Target: SMP-30/gluconolactonase/LRE family protein, from Chloroflexota (the sequence may be one domain of it).

Target sequence: MEVAPLHTRVEKQIQTAAGEIVLESHGGFPKDESNLYLLGADGKVIWKAEKPDPRTLYSRIKLNDDYTLSTYTINGHLCELDLKTGKIISSSSLS

Starting binder sequence: SSSEEEEKEEMEEMVDDFLALIFKTVKRLKSLKKRFKDDSEKYSFFKKNGKTLVSFAQKLLTNPYDYSIVDPEFFKNVRKLLKKLKKIEKQ

Computed backbone of the complex, before any changes:
């Protein structure tokens, strides 16, 4: 599925049964929004990922075999997200 | 093209494994640092190693596709450190 980015460029996209997971490049992305979101088949945003800190953005994502989404923020949070809601199941911080 | 895609996927998996290892190891260093707060030598060792790992992870998270940052020898040393920390935890 070709994705028109919200602000920057599509860094990674993962097709799932829940929709298409999109990570946009954090460089230049507004910090008061989320650069990680799920698109439905109609191209509309189903959810924007919850952030562990309102001043950071997501750097990397990995879809796990159990269909949880492992995510890393620029400022060193590791978050496991619920794929259906984009909400944080668990998080930890390097600091 | 197919071979290049496989190499990219291998590098991505390596980066993911490295970050997972760093987060796991830092978590243990923080716990041990707190446990050994009254042993200045052990406290300093855990603090210094924690700072080093955090610094490395932050470089990678800021530049997630700069594979030149990934150092297999450093990765190997982090694995050795984690094994040592697990032994200390069981004391």

Every structure here is computed, and the effect of each sequence change is inferred from how a structure prediction model scores the interface; nothing has been measured, so whether any of these designs really binds is unknown.

Trial 1: A20K

Problem: The starting design is the reference. Ala20 lies on the binder's first helix and only brushes target Tyr72. What happens when the substitution A20K puts a long, positively charged side chain there?

Solution: The candidate is superior by the score and becomes the new reference. Lys20 hydrogen-bonds to target Asn64 and Ser70, two polar residues that alanine's short side chain does not engage. Those added polar contacts probably help. Elsewhere, the binder's Glu12 gains a salt bridge with target Lys12 but loses its backbone hydrogen bond to target Arg60.

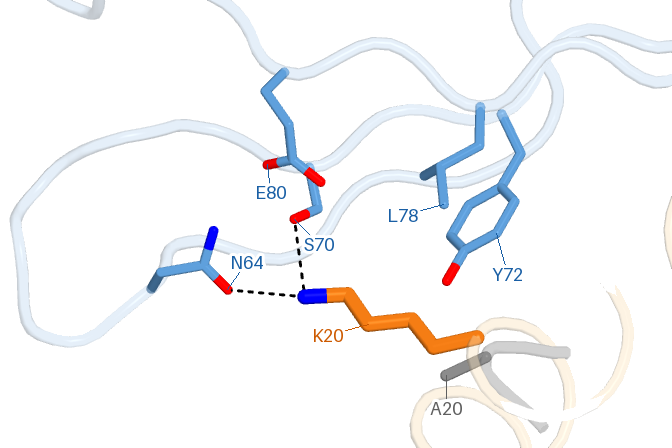
Close-up of A20K, with the old side chain in gray, the new one in orange and target residues Asn64, Ser70, Tyr72, Leu78 and Glu80 in blue. These views use one predicted model apiece and draw its polar contacts as dashes; a bond that most other predictions lack is treated as absent in the text.

Trial 2: K20M + L61Q

Problem: The reference now carries Lys20, bonded to target Asn64 and Ser70. On the second helix, the binder's Leu61 packs against target Ser59 and Tyr72, and its backbone hydrogen-bonds to Ser59. How does the interface respond to K20M + L61Q, which makes position 20 nonpolar and position 61 polar?

Solution: This pair is predicted to impair binding severely, and the reference stays as it was. The model does not settle on a reliable placement for the candidate, so its new contacts cannot be read. Methionine cannot replace lysine's charge, and glutamine is a more polar neighbor for Tyr72; either change may contribute, but the trial cannot separate them.

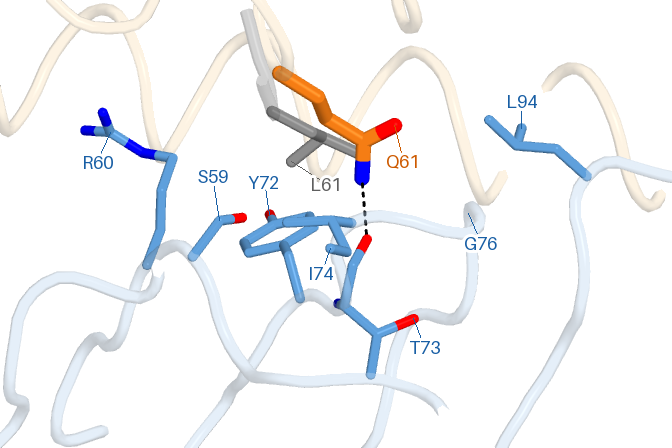
Close-up of L61Q, with target residues Ser59, Arg60, Tyr72, Thr73, Ile74, Gly76 and Leu94.

Trial 3: T62V

Problem: Thr62, on the binder's second helix, makes a backbone hydrogen bond to target His26. Does it matter if T62V replaces the side chain's hydroxyl with a methyl group?

Solution: Hardly at all: the candidate is level with the reference by the score, and the substitution is not carried forward. The backbone bond to target His26 remains, and the binder's Asp16 now also packs on target Tyr72. Valine is close to threonine in size, so the hydroxyl is probably not essential here.

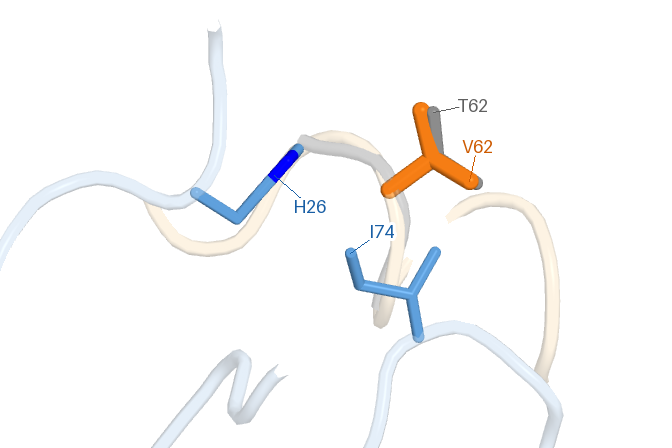
Close-up of T62V, with target residues His26 and Ile74.

Trial 4: V54E + Y67W

Problem: Val54 on the second helix lightly touches target Leu94, while Tyr67 in the following loop grazes target Arg60. What is the combined effect of V54E + Y67W, one adding a negative charge and the other a larger aromatic ring?

Solution: Together they are inferior by the score, so the reference is unchanged. Glu54 packs on target Leu94, and Trp67 still only grazes Arg60. The binder's Glu12 regains a backbone hydrogen bond to Arg60, but its Tyr65 no longer packs on target Lys12. A charged side chain beside nonpolar Leu94 is a plausible cost, though the effect of Y67W is not isolated.

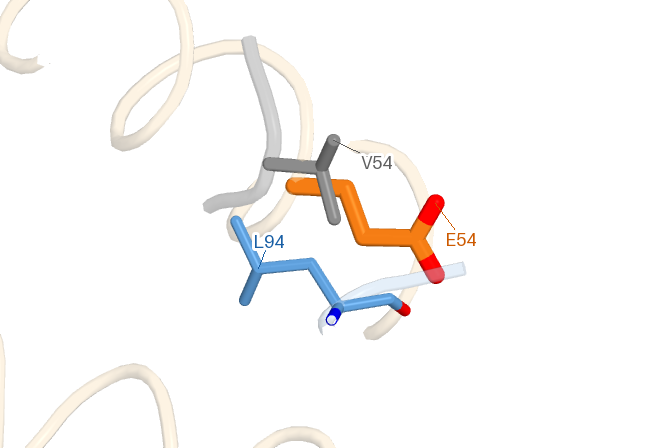
Close-up of V54E, with target residue Leu94.

Trial 5: D16W

Problem: Asp16, on the first helix, forms a salt bridge with target Arg60, packs on target Lys62 and makes a backbone hydrogen bond to target Tyr72. Can D16W trade that charge for a broad aromatic surface?

Solution: By the score it is an even trade, and the reference keeps Asp16. Trp16 packs across target Arg60, Ile61, Lys62, Ser70, Thr71 and Tyr72. In the same model, the binder's Lys20 loses its bond to Ser70, Lys30 loses one to the backbone of Ser95, and Glu12 loses its salt bridge with Lys12. The wide new contact area may offset the lost polar contacts.

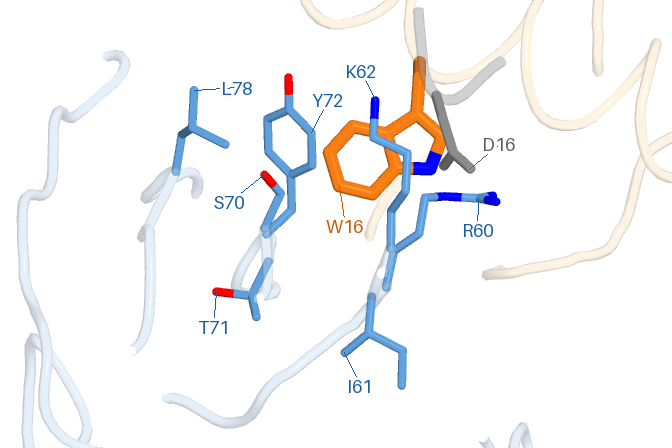
Close-up of D16W, with target residues Arg60, Ile61, Lys62, Ser70, Thr71, Tyr72 and Leu78.

Trial 6: L61E

Problem: The binder's Leu61 still packs on target Ser59 and Tyr72, with its backbone bonded to Ser59. What does L61E, tested alone, do to this nonpolar contact?

Solution: The substitution is predicted to impair binding, and Leu61 stays in the reference. Glu61 still packs on target Tyr72, but both contacts with Ser59 disappear. The binder's Lys30 also loses its hydrogen bond to the backbone of target Leu94. A negative charge probably suits this spot less well than leucine's nonpolar side chain.

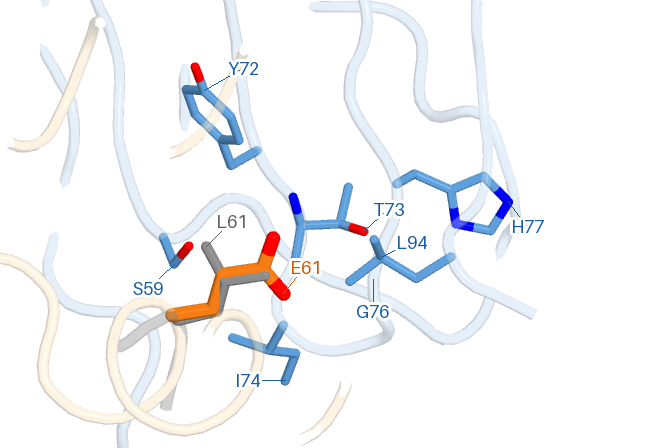
Close-up of L61E, with target residues Ser59, Tyr72, Thr73, Ile74, Gly76, His77 and Leu94.

Trial 7: T62S

Problem: Back at position 62, the binder's threonine has its backbone bond to target His26. What if T62S keeps the hydroxyl but removes the methyl group?

Solution: The candidate is far inferior by the score, and the reference remains in place. The model gives no dependable placement, so no new contacts can be assigned. Valine, which keeps threonine's bulk, was tolerated here; serine is smaller, so the missing methyl may matter. The contacts themselves do not explain so large a drop.

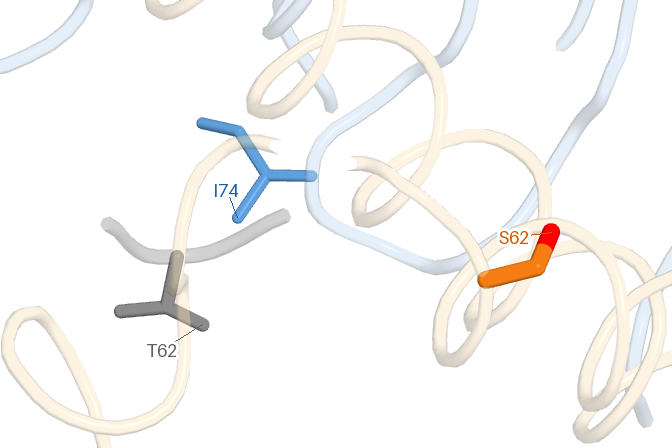
Close-up of T62S, with the variant laid onto the earlier design's pose and target residue Ile74 drawn.

Trial 8: Y65K

Problem: Tyr65 sits in the loop after the second helix. It packs on target Glu11, Lys12 and Arg60, and its side chain hydrogen-bonds to the backbone of target Ile61. Can Y65K serve as well with a positive charge?

Solution: It is predicted to bind about as well as the reference, which keeps Tyr65. Lys65 forms a salt bridge with target Glu11 in place of the tyrosine's contacts. The binder's Glu12 loses its salt bridge with Lys12, and its Lys30 loses a bond to the backbone of Leu94. Attraction between opposite charges may compensate for the lost aromatic packing.

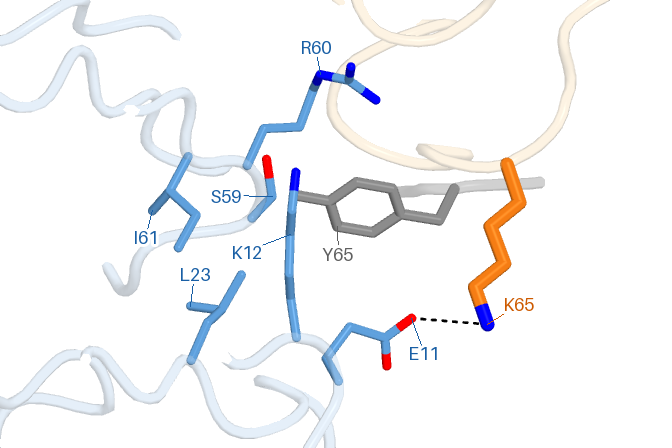
Close-up of Y65K, with target residues Glu11, Lys12, Leu23, Ser59, Arg60 and Ile61.

Trial 9: V54A

Problem: The binder's Val54 lightly touches target Leu94. How much does its size count when V54A trims it while keeping it nonpolar?

Solution: Very little, by the score: the candidate matches the reference but does not replace it. Ala54 packs on target Leu94, joined there by the binder's Ala57, and the binder's Gln58 bonds to the backbone of target Ile74. Against that, the Glu12 salt bridge with Lys12 and the Tyr65 contact with Lys12 are lost. A small nonpolar residue is probably sufficient beside Leu94.

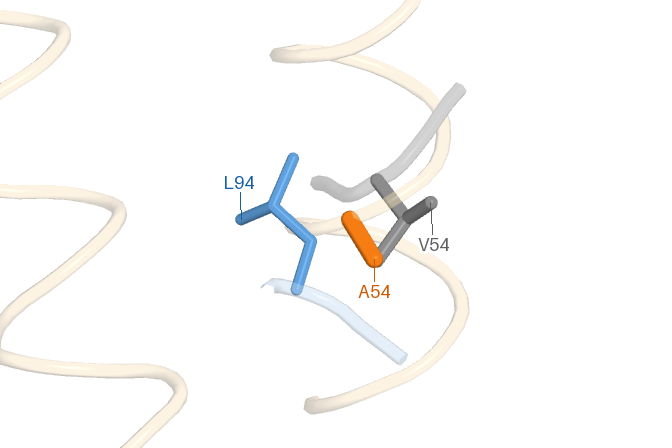
Close-up of V54A, with target residue Leu94.

Trial 10: K30F + L61M

Problem: On the first helix, the binder's Lys30 hydrogen-bonds to the backbone of target Ser93, Leu94 and Ser95 and packs on Ser95. Leu61 packs on target Ser59 and Tyr72, with its backbone bonded to Ser59. What follows from K30F + L61M?

Solution: The pair is predicted to impair binding, so neither substitution is kept. Phe30 merely skims target Leu94, while Met61 keeps the backbone bond to Ser59 and packs on Tyr72, Gly76 and Leu94. Phenylalanine cannot make lysine's side-chain hydrogen bonds, a likely cost, but this trial alone does not assign the loss to either change.

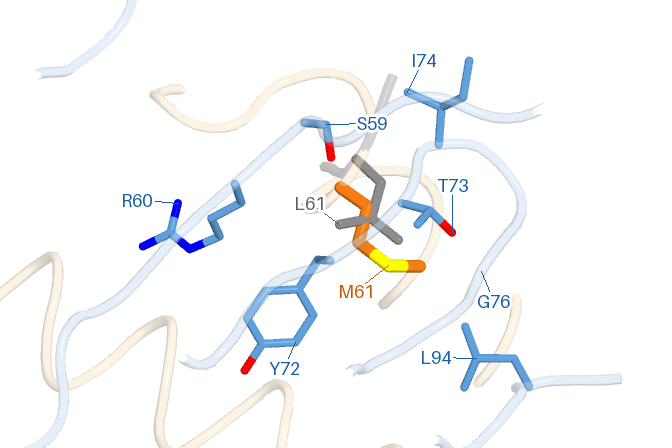
Close-up of L61M, with target residues Ser59, Arg60, Tyr72, Thr73, Ile74, Gly76 and Leu94.

Trial 11: N63T + S68V

Problem: Asn63 and Ser68 lie in the loop after the binder's second helix, and neither has a steady contact with the target. Can N63T + S68V still change the outcome?

Solution: Yes: the candidate is superior by the score, and both substitutions join A20K in the new reference. Thr63 still has no steady target contact, Val68 makes only a faint one with target Arg60, and the binder's Ala57 now packs on target Leu94. These small changes do not clearly explain the gain, and the two substitutions are not separated.

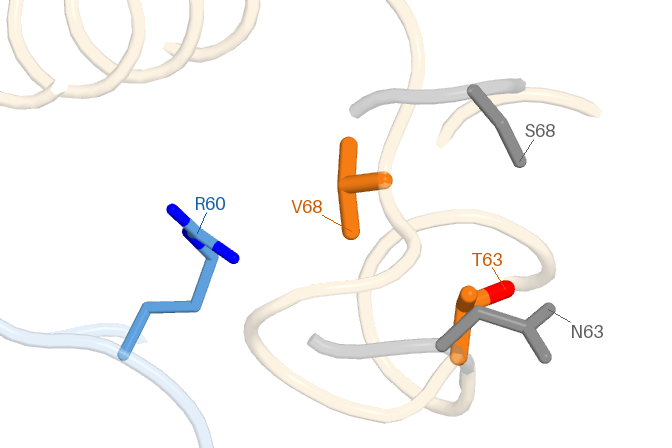
Close-up of N63T + S68V, with the old binder laid onto the new pose and target residue Arg60 drawn.

Trial 12: D38G + L61I

Problem: In the new reference, the binder's Leu61 packs on target Tyr72 and keeps its backbone bond to Ser59. Asp38, in the loop between the helices, has no steady target contact. What does D38G + L61I change?

Solution: Neither gain nor loss stands out by the score, and the reference is retained. Ile61 reproduces both of leucine's contacts, and Gly38 remains away from the target. Isoleucine is similar to leucine in size and polarity, which probably accounts for the matching contacts.

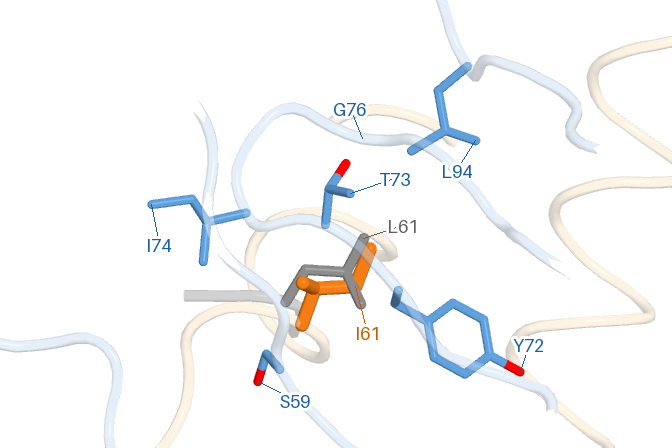
Close-up of L61I, with target residues Ser59, Tyr72, Thr73, Ile74, Gly76 and Leu94.

Trial 13: Q58M + L61I

Problem: Gln58, on the second helix, slightly touches target Leu94; Leu61 packs on target Tyr72 and bonds through its backbone to Ser59. Does Q58M + L61I, with a more nonpolar residue at 58, alter the balance?

Solution: The candidate is predicted to bind about as well as the reference, which does not change. Met58 packs on target Asn75, Gly76 and Leu94, while Ile61 keeps leucine's contacts. The extra nonpolar contact brings no clear predicted benefit, and the contacts do not show why.

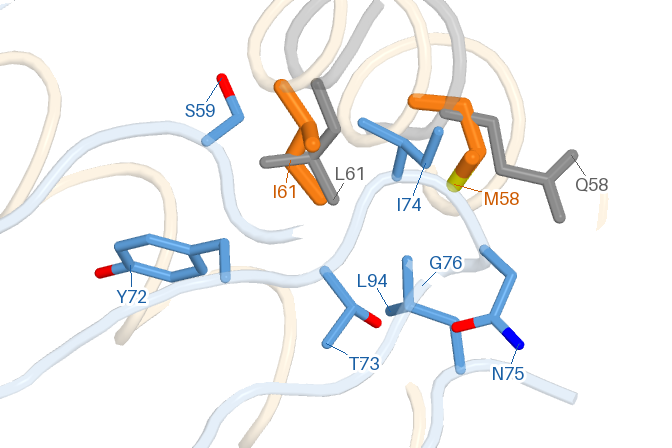
Close-up of Q58M + L61I, with target residues Ser59, Tyr72, Thr73, Ile74, Asn75, Gly76 and Leu94.

Trial 14: D16L

Problem: The binder's Asp16 now packs on target Lys62 and hydrogen-bonds to target Tyr72 through both its backbone and its side chain. Can D16L do the job with a medium-sized nonpolar group?

Solution: It is inferior by the score, and Asp16 stays. Leu16 keeps only the packing on Lys62, and the binder's Lys20 loses its bonds to target Asn64 and Ser70. New polar contacts appear elsewhere, including salt bridges from the binder's Glu12 to Arg60 and its Asp66 to Arg9. Leucine has neither aspartate's charge nor tryptophan's broad aromatic surface, which may be why it falls short.

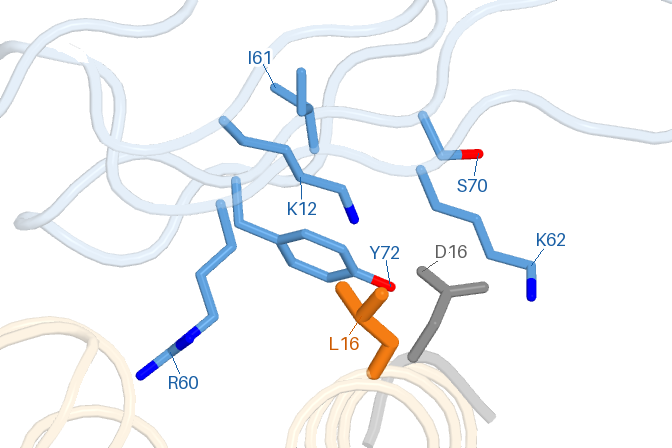
Close-up of D16L, with target residues Lys12, Arg60, Ile61, Lys62, Ser70 and Tyr72.

Trial 15: V15D + D66K

Problem: Val15, on the first helix, packs on target Arg60. Asp66, in the loop after the second helix, has no steady target contact. What happens when V15D + D66K adds a negative charge at one site and reverses the charge at the other?

Solution: The pair is predicted to impair binding severely, and the reference is kept. Asp15 does form a salt bridge with target Arg60, but Lys66 sits near target Arg9, which has the same charge. That repulsion may contribute, as may the loss of nonpolar valine; the blame cannot be divided.

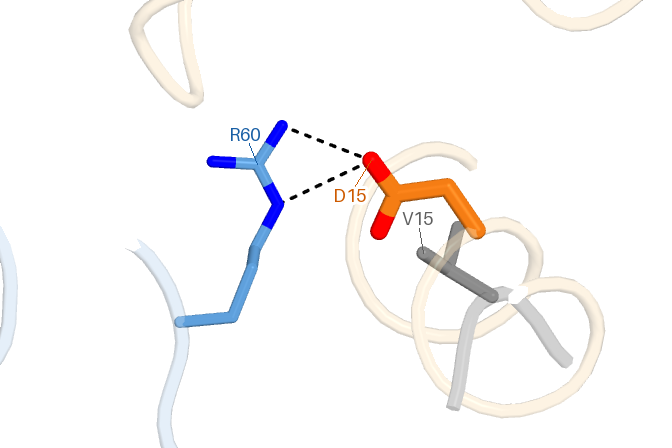
Close-up of V15D, with target residue Arg60.

Trial 16: Y65K

Problem: The earlier substitution Y65K returns, now on the reference with Thr63 and Val68. Here the binder's Tyr65 packs on target Glu11, Lys12, Leu23 and Arg60, and its backbone bonds to Arg60. Is the result the same?

Solution: No. This time the candidate is inferior by the score, and Tyr65 remains. Lys65 only lightly touches target Glu11 and Arg60, without the salt bridge to Glu11 seen earlier. With no such pairing to compensate, the loss of tyrosine's broad packing is a likely cost.

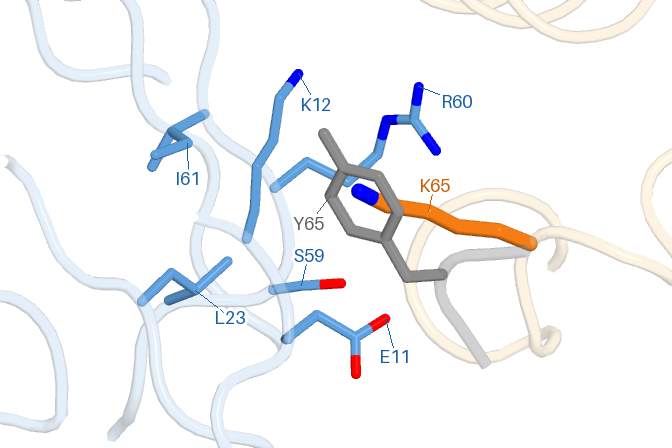
Close-up of Y65K, with target residues Glu11, Lys12, Leu23, Ser59, Arg60 and Ile61.

Trial 17: L53A

Problem: Leu53 is on the binder's second helix but has no steady contact with the target. Does L53A, which shortens this side chain, affect the prediction?

Solution: It is predicted to impair binding, so Leu53 is retained. Ala53 has no steady target contact either, and direct contacts therefore do not explain the result. One possibility is that the larger nonpolar leucine helps support the binder itself.

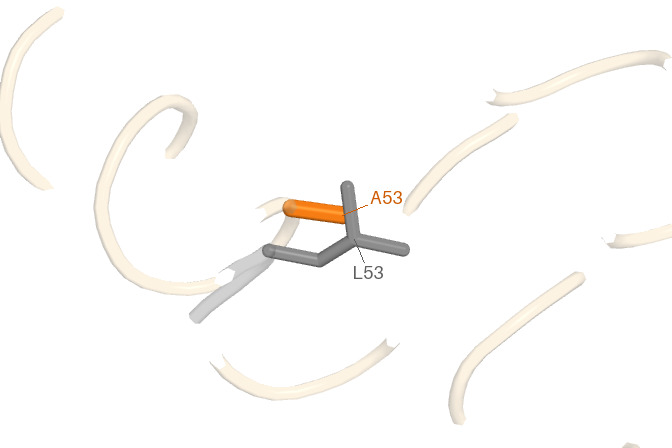
Close-up of L53A, with no target residue close enough to be drawn.

Trial 18: L61M

Problem: The binder's Leu61 packs on target Tyr72, with its backbone bonded to Ser59. How does L61M fare without a companion substitution?

Solution: The score puts it level with the reference, which keeps Leu61. Met61 preserves both contacts and adds packing on target Gly76, while the binder's Thr62 packs on Ile74. Methionine is also nonpolar and of similar size, a plausible reason that it is tolerated.

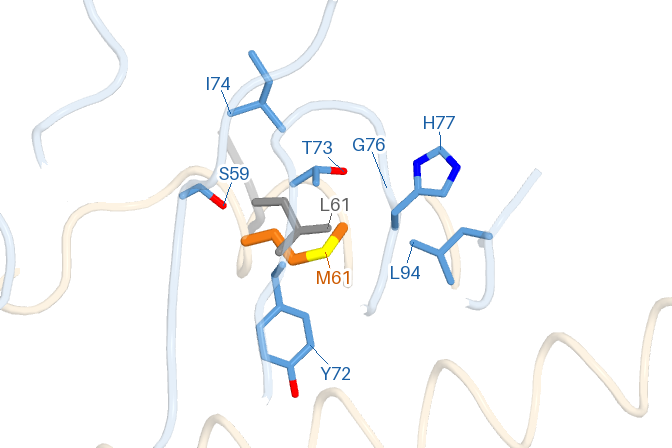
Close-up of L61M, with target residues Ser59, Tyr72, Thr73, Ile74, Gly76, His77 and Leu94.

The final design

The best design by the score is the reference from Trial 11: the starting binder with A20K + N63T + S68V. It is predicted to improve binding over the start.

Final binder sequence: SSSEEEEKEEMEEMVDDFLKLIFKTVKRLKSLKKRFKDDSEKYSFFKKNGKTLVSFAQKLLTTPYDYVIVDPEFFKNVRKLLKKLKKIEKQ

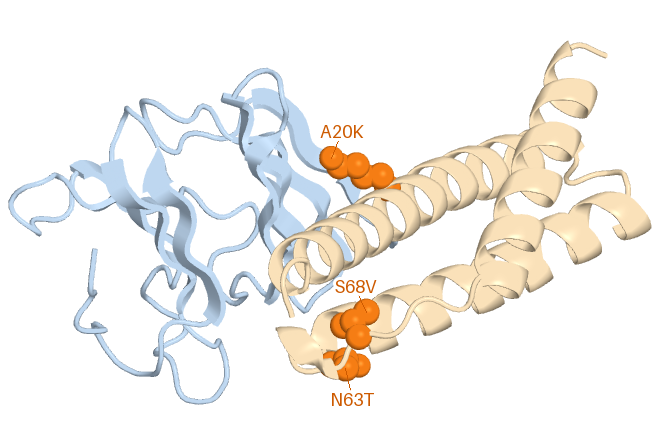
The whole final complex, with the target in pale blue, the binder in pale orange and the side chains that differ from the start as orange spheres.

What this target wants from a binder

The predictions favor a nonpolar center with polar and charged contacts around it. At the center, the binder's Leu19, Phe23, Val26 and Leu61 meet target Tyr72 and Leu94; the first three were never varied. Position 61 accepts leucine or methionine, and isoleucine in two pairs, but glutamate is unfavorable. Position 54 tolerates valine or alanine; glutamate there fared worse, though alongside Y67W.

Around this center, lysine at 20 suits target Asn64 and Ser70. Lysine at 30 suits the backbone of target Ser93 to Ser95: K30F lost ground alongside L61M, which was neutral alone in a later reference, so K30F is the likelier cause. Position 16 favors aspartate or a broad tryptophan over leucine. Tyrosine is the safer choice at 65, since lysine matched it once and later fell behind. Valine at 15 is favored with less certainty, because V15D was tested only with D66K.

Contacts are not the whole story. Threonine or valine at 62 is preferred to serine, and leucine at 53 matters without touching the target. The gain from N63T + S68V remains shared and unexplained. The predictions advise against charge in the nonpolar center, and against giving up lysine's polar contacts without a replacement.